Minibinder substitutions against a DUF1499 domain-containing protein

The target is a DUF1499 domain-containing protein from Bacillaceae.

Target sequence: MNDKKSLEACPSSPNCVSSQSAGEKHNISPISYNSSSDHAYETILKVLNNMSGTKVVEEAKDYIRAECKSKWLKVVSDLEFLIDESKKIIDVRAASRVGYTDLGVNRKRIEYIRQKFIQKV

Starting binder: QNELYKEFKDAVPFVIKNAREALEELKEEDEESYEELKRLVKEAEDFKLEIEKNGGEEPSDEELEKAMEALKALLQ

Predicted starting complex, target first:
């Protein structure tokens, strides 16, 4: 029984964004929802399962982790979603496993997911 | 110098190295994908050469925008 309460902090490299990190370089807004937390959870899974190059690799209570591979370079990024039921938000983290910078790709991925999430709820 | 340009310049060695490796793996499998990756690699290498030609100075907005598109495509 692992009730995850926070996401790991971003390292100094700019290839990480998180809604729980401070600083303009790393910070990104969480995903807000008005539904039940179970519905929000299932909606994130639906969005991720429709994204090419993305595979859900962990599903736990209020927590989802997916791996996202770039089309060409086989660079893997981890996408994490942590539901905070009390605030009705999904905290997010996207971080590349290798390299120093991702040229904003992880931020773009999270914003894409936010857009698709809003469309489905 | 532009903070965005510095980030793109810093990405160049990583992107070119990994893209060249990917290109070698593809050339026996899928001609259409190979040609697209080859084009992207060329654009990244042209950017590297332009940086070197200009002593690390930021290139024109046109050259920078083209390079940014290629490097982002390679990383997506």

All structures and binding effects here came from computation rather than measurement.

1. Glu7→Ala, Phe14→Tyr and Leu71→Gln together underperformed the starting binder in silico. Ala7 could not keep the glutamate's hydrogen bond to target Thr101, and Tyr14 lost the phenylalanine's packing against target Val75, Val98 and Gly99. Gln71 still touched target Leu103, though a polar amide probably suited that leucine less well.

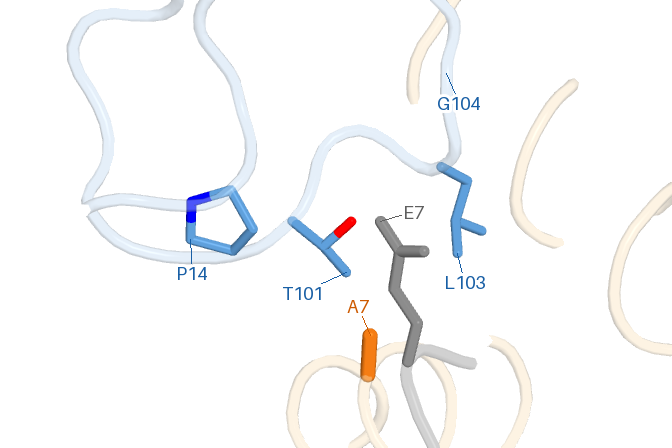
Glu7→Ala near target Thr101 and Leu103, with the old side chain gray, the new one orange and target residues blue. In every panel, a dashed line is a polar contact in that particular model; the text counts only contacts that most of the models share.

2. Val12→Ala, Ala22→Thr and Gln76→Glu were predicted to improve binding, giving a new running best. Where alanine had only grazed target Trp72, Thr22 packed against it and hydrogen-bonded to its backbone. Glu76 kept its backbone bond to target Lys71 and added a salt bridge to target Lys108. Either gain could have helped, while position 12 stayed clear of the target.

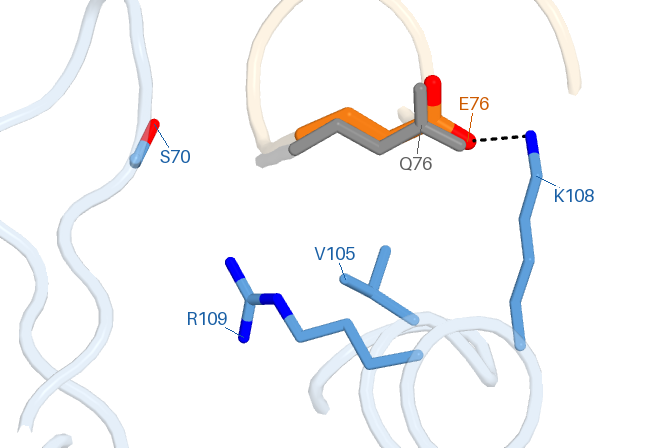
Gln76→Glu with target Ser70, Val105, Lys108 and Arg109.

3. With Asp10→Ala and Leu74→Ile, the candidate outperformed the running best in silico and replaced it. Leu74 had been only brushing the target, whereas the β-branched isoleucine settled against target Leu73. That fit may explain the gain, although the accompanying substitution also removed a charge from position 10, which had no steady contact.

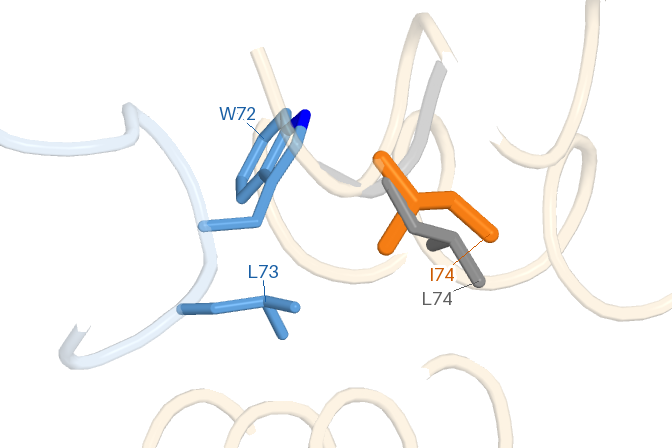
Leu74→Ile beside target Trp72 and Leu73.

4. Glu63→Leu, Glu69→Asp and Lys72→Ala improved predicted binding, and all were carried forward. The contacts gave no clear reason. Positions 63 and 69 were off the interface, and Ala72 made less contact with target Leu103 than the lysine had. Elsewhere, binder Leu40 regained target Trp72 and binder Leu75 reached target Val105.

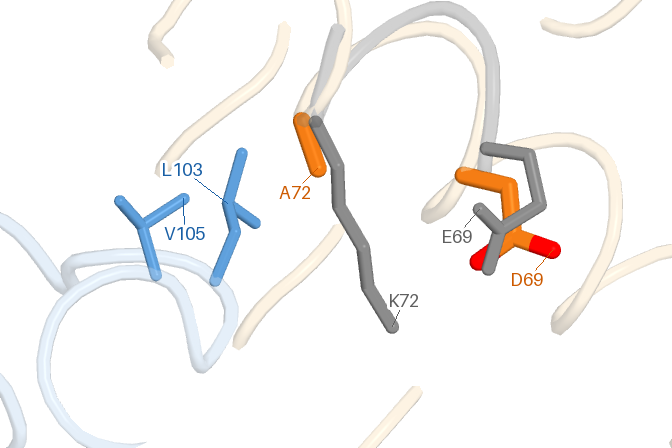
Lys72→Ala and Glu69→Asp, shown with target Leu103 and Val105.

5. Ser33→Leu and Ile74→Gln were predicted to impair binding severely and were dropped. No reliable bound arrangement emerged, so the new contacts were unknown. Ser33 had lain against target Trp72 and Ile74 against target Leu73, so crowding at the former or added polarity at the latter was a plausible cause.

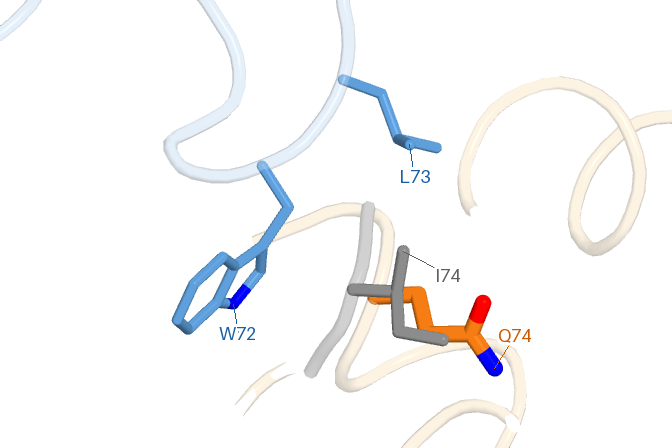
Ile74→Gln with target Trp72 and Leu73.

6. The candidate carrying Glu25→Asp, Ala72→Pro and Leu75→Gln underperformed by a wide margin in silico. The shorter Asp25 lost the salt bridge to target Lys74, and Gln75 gave up the leucine's hydrophobic contact with target Leu103. Pro72 did touch Leu103, but proline lacks a backbone NH and may have strained the binder's third helix.

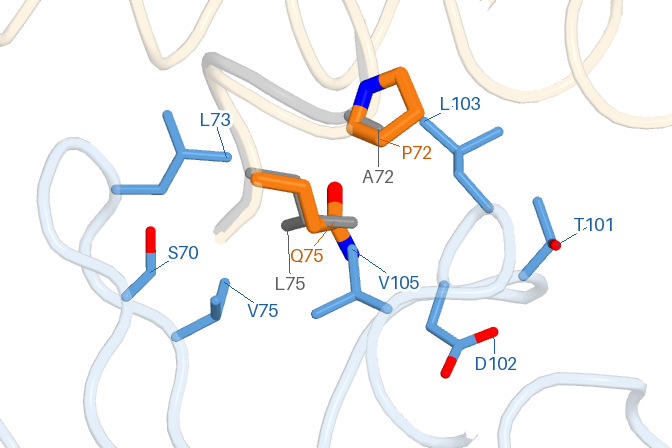
Leu75→Gln and Ala72→Pro near target Ser70, Asp102, Leu103 and Val105.

7. Ser33→Asn, Ser60→Pro and Asp61→Pro left predicted binding essentially unchanged, so the running best stayed. Asn33 rested against target Trp72 as serine had, suggesting room for a modest polar side chain. The prolines sat away from the target at the start of the third helix, where proline is usually easier to accommodate.

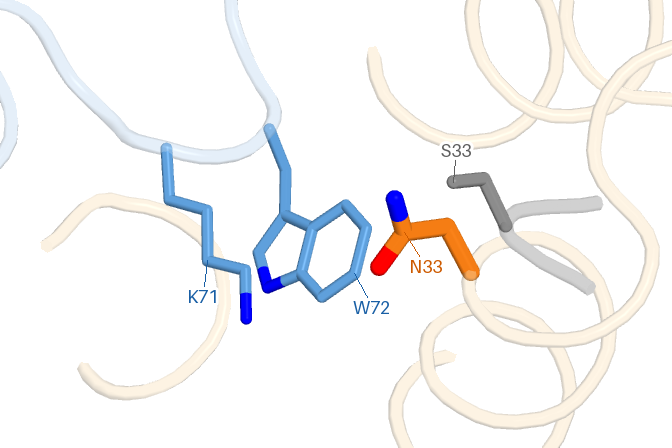
Ser33→Asn beside target Lys71 and Trp72.

8. Phe14→Thr with Glu25→Asp underperformed in silico and was set aside. Threonine no longer reached target Val75, which the aromatic ring had covered, and aspartate again fell short of target Lys74. Lost reach was a likely problem at both positions, though their shares could not be separated.

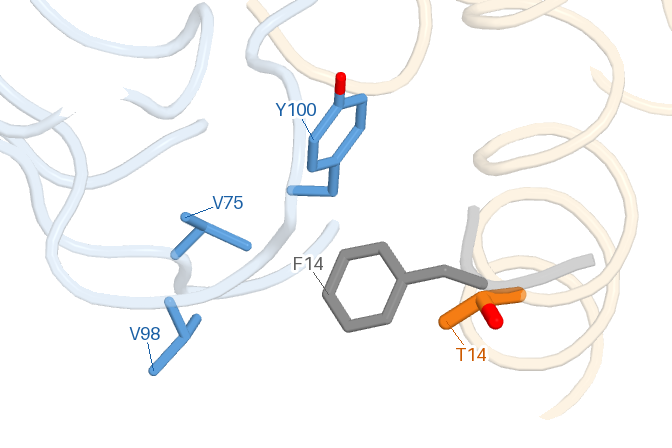
Phe14→Thr with target Val75, Val98 and Tyr100.

9. Glu7→Asn and Leu75→Ala were predicted to impair binding and were not kept. Asn7 lost the hydrogen bond to target Thr101. Ala75 retained the backbone bond to target Ser70, but its methyl group could not replace the leucine's packing against target Asp102, Leu103 and Val105.

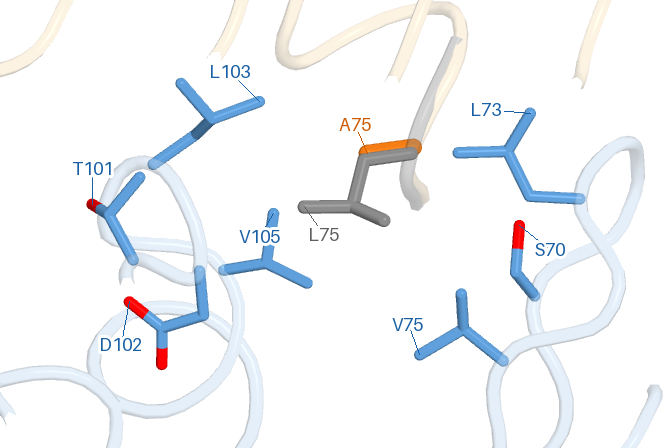
Leu75→Ala among target Ser70, Asp102, Leu103 and Val105.

10. Combining Ser33→Phe with Ile74→Leu produced a candidate that greatly underperformed the running best in silico. Despite its size, Phe33 only skimmed target Trp72, and Leu74 lost the isoleucine's fit against target Leu73. Earlier running bests had carried Leu74, which cast suspicion on bulk at position 33 without proving it responsible.

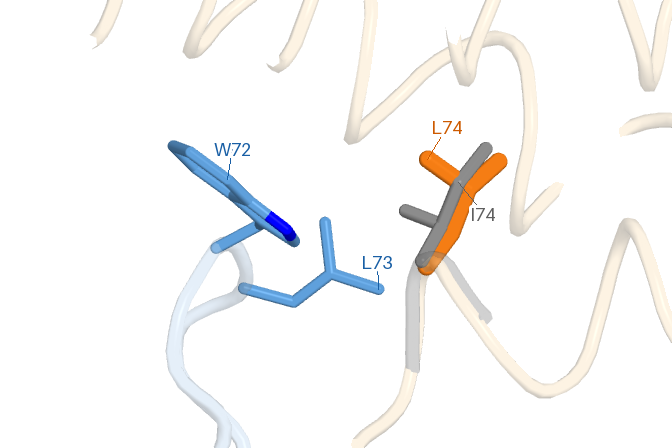
Ile74→Leu next to target Trp72 and Leu73.

11. Ala11→Lys, Glu25→Gln and Glu36→Gly sharply impaired predicted binding and were discarded. Lys11 hydrogen-bonded to target Thr101, while binder Glu7 lost its own bond there. Removing the acids broke the salt bridges from position 25 to target Lys74 and from position 36 to target Lys71. Glycine also gave up most contact with target Trp72 and may have loosened the second helix.

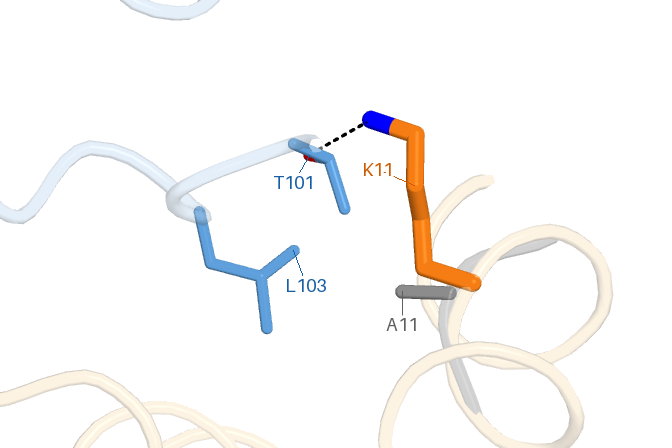
Ala11→Lys near target Thr101 and Leu103, with the old binder laid onto the new pose.

12. Phe14→Leu, Glu25→Asp and Leu75→Ala underperformed in silico, leaving the running best in place. Leucine was hydrophobic but still missed target Val75, hinting that position 14 needed the ring's shape. As before, Asp25 missed target Lys74 and Ala75 lost the packing around target Leu103.

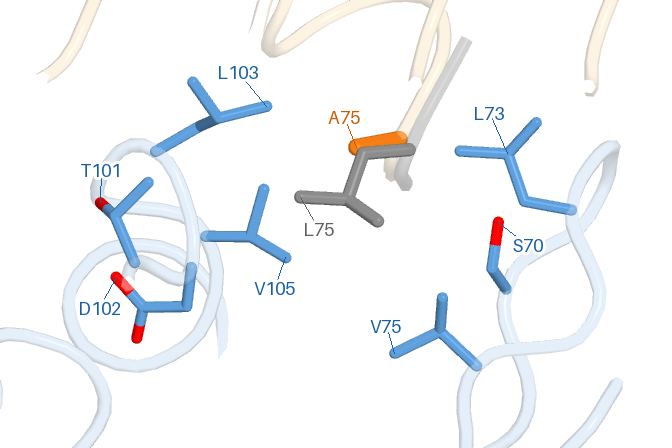
Leu75→Ala with target Ser70, Asp102, Leu103 and Val105.

13. Ala11→Val and Glu65→Arg outperformed the running best in silico and were adopted. Alanine had packed only against target Leu103, whereas valine also reached target Tyr100 and Thr101, and neighboring binder Ala10 now met Tyr100. Arg65 made no steady contact, so fuller packing was the likelier explanation, even though binder Glu7 lost its hydrogen bond to Thr101.

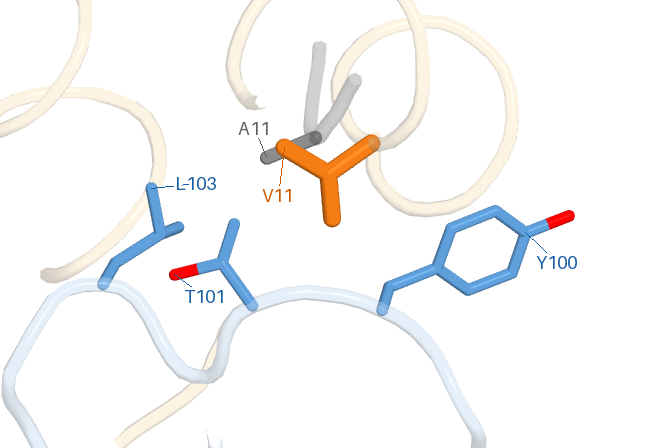
Ala11→Val with target Tyr100, Thr101 and Leu103.

14. Ala10→Ser and Ala19→Asn were predicted to impair binding greatly and went no further. The complex could not be modelled with confidence. Ala10 had packed against target Tyr100 and Ala19 had lain close to target Leu73, so polar replacements may have fitted poorly there. Both also favor helices less than alanine does.

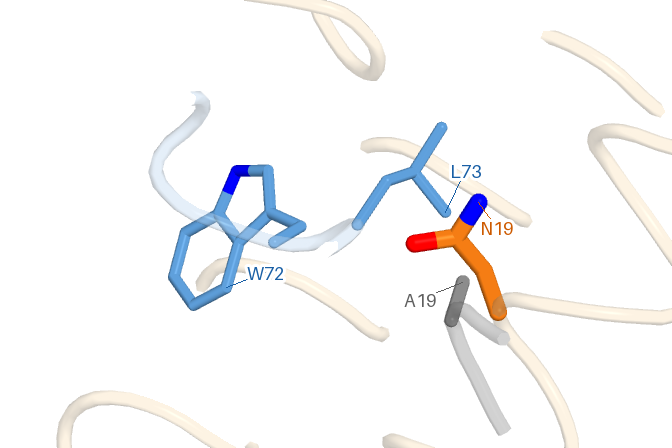
Ala19→Asn with target Trp72 and Leu73.

15. The candidate with Glu7→Met, Val11→Ala and Glu25→Tyr underperformed in silico and was passed over. Met7 preserved the contacts with target Pro14 and Thr101, but Ala11 withdrew from target Tyr100 and Thr101, and Tyr25 offered no charge to target Lys74. The result was consistent with a benefit from Val11, without isolating it.

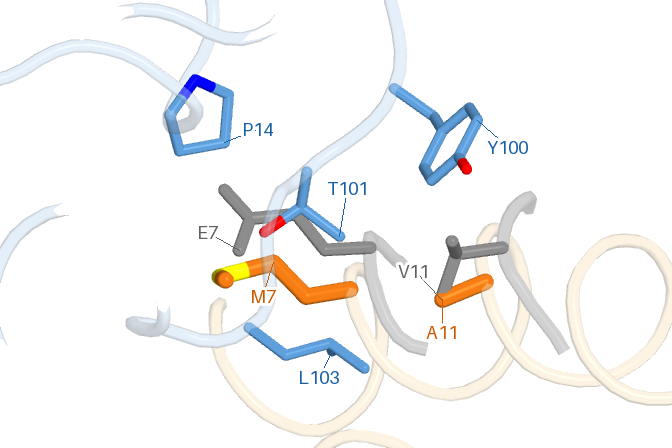
Val11→Ala and Glu7→Met near target Pro14, Tyr100, Thr101 and Leu103.

16. Asn2→Ser and Ala19→Ser performed about as well as the running best in silico and were not adopted. Position 2 stayed off the interface, and Ser19 grazed target Leu73 just as alanine had. Polarity alone therefore seemed acceptable at position 19, pointing to asparagine's size or to Ser10 in candidate 14.

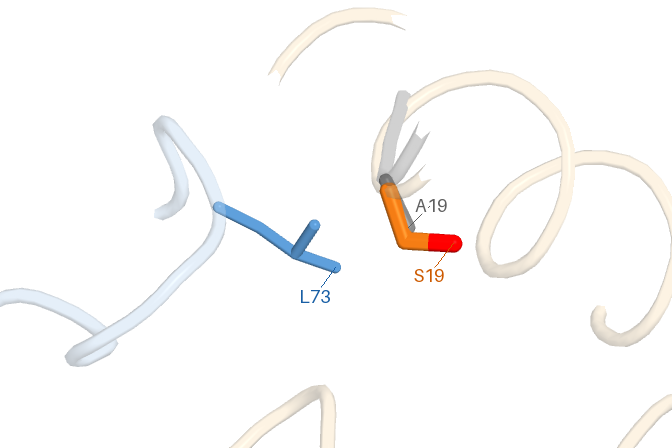
Ala19→Ser beside target Leu73.

17. For Glu7→Asn, Phe14→Tyr and Glu25→Lys, predicted binding was heavily impaired, and the running best stood. Asn7 lost target Pro14 and Thr101, while Tyr14 no longer packed properly against target Val75 or Tyr100. Lys25 replaced the acid that had paired with target Lys74, possibly turning attraction into repulsion.

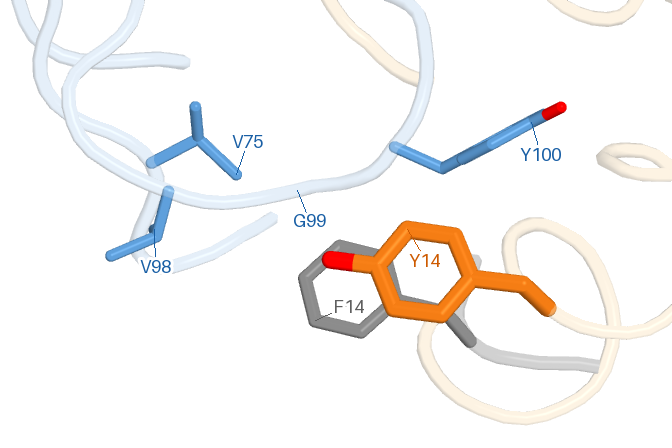
Phe14→Tyr with target Val75, Val98, Gly99 and Tyr100.

18. Asn18→Arg and Leu71→Val underperformed in silico and were not retained. Locally, contact increased, with Arg18 against target Leu73 and Val71 against target Leu103. However, binder Glu7, Ala10 and Phe14 came away from target Pro14, Tyr100 and Val75, respectively, suggesting that the first helix had shifted unfavorably.

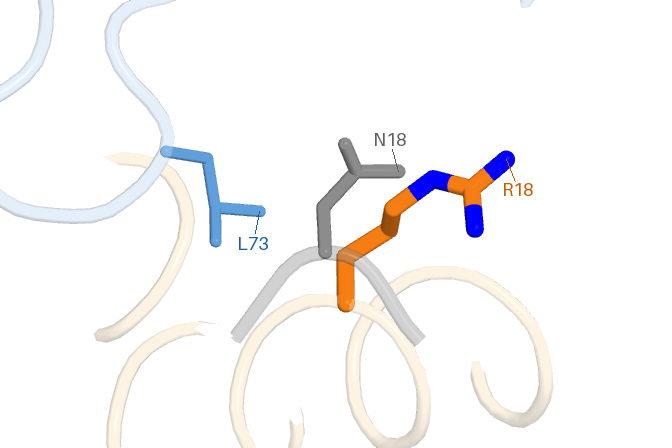
Asn18→Arg next to target Leu73.

19. Val11→Leu, Leu37→Phe and Met68→Ser were predicted to impair binding markedly and were dropped. Leu11 lost target Tyr100 despite being larger than valine, and binder Ala10 and Phe14 also lost packing. Phe37 remained against target Trp72, but Ser68 scarcely reached target Leu103, which methionine had covered. Any of these substitutions could have contributed.

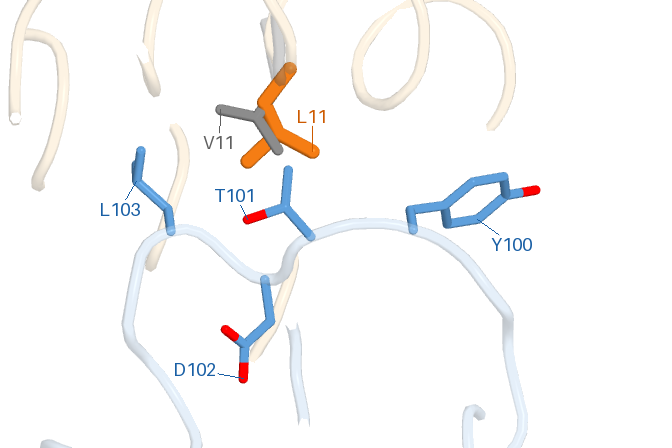
Val11→Leu near target Tyr100, Thr101 and Leu103, with the old binder laid onto the new pose.

The overall best was candidate 13, which carried the substitutions from candidates 2, 3, 4 and 13. It far outperformed the starting binder in silico, with a confidently modelled interface.

Final binder: QNELYKEFKAVAPFVIKNARETLEELKEEDEESYEELKRLVKEAEDFKLEIEKNGGEEPSDELLRKAMDALAAILE

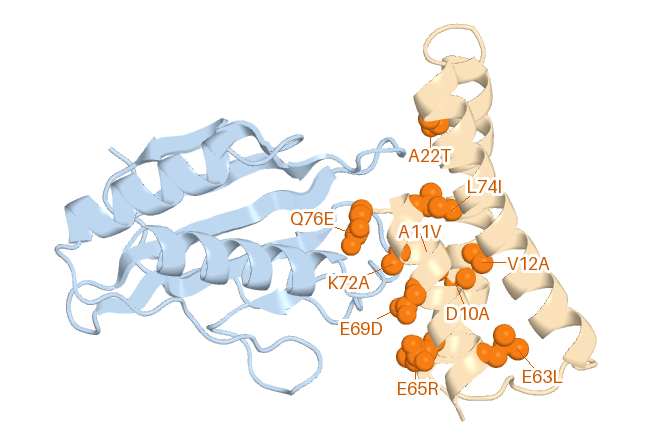
The final complex, with the target pale blue, the binder pale orange and side chains that differ from the start as orange spheres.

For this target, the predictions favor close packing around two loop segments, although substitutions were always tested in groups. Around target Trp72 and Leu73, they favor binder leucines at 26, 37 and 40, Val15, Ile74, a modest polar residue at 33, and Thr22 to bond with the tryptophan's backbone. From target Tyr100 to Val105, they favor a compact Ala10, a branched Val11 and hydrophobic reach from Met68 and Leu75, with Phe14 spanning target Val75 and Tyr100.

The predictions also favor glutamates at binder positions 25, 36 and 76, paired with target Lys74, Lys71 and Lys108, respectively. They weigh against shortening, neutralizing or reversing the acid at 25, replacing Phe14, shrinking Leu75 or making it polar, adding bulk at 11 or 33, and putting proline or glycine within the contacting stretches of helix.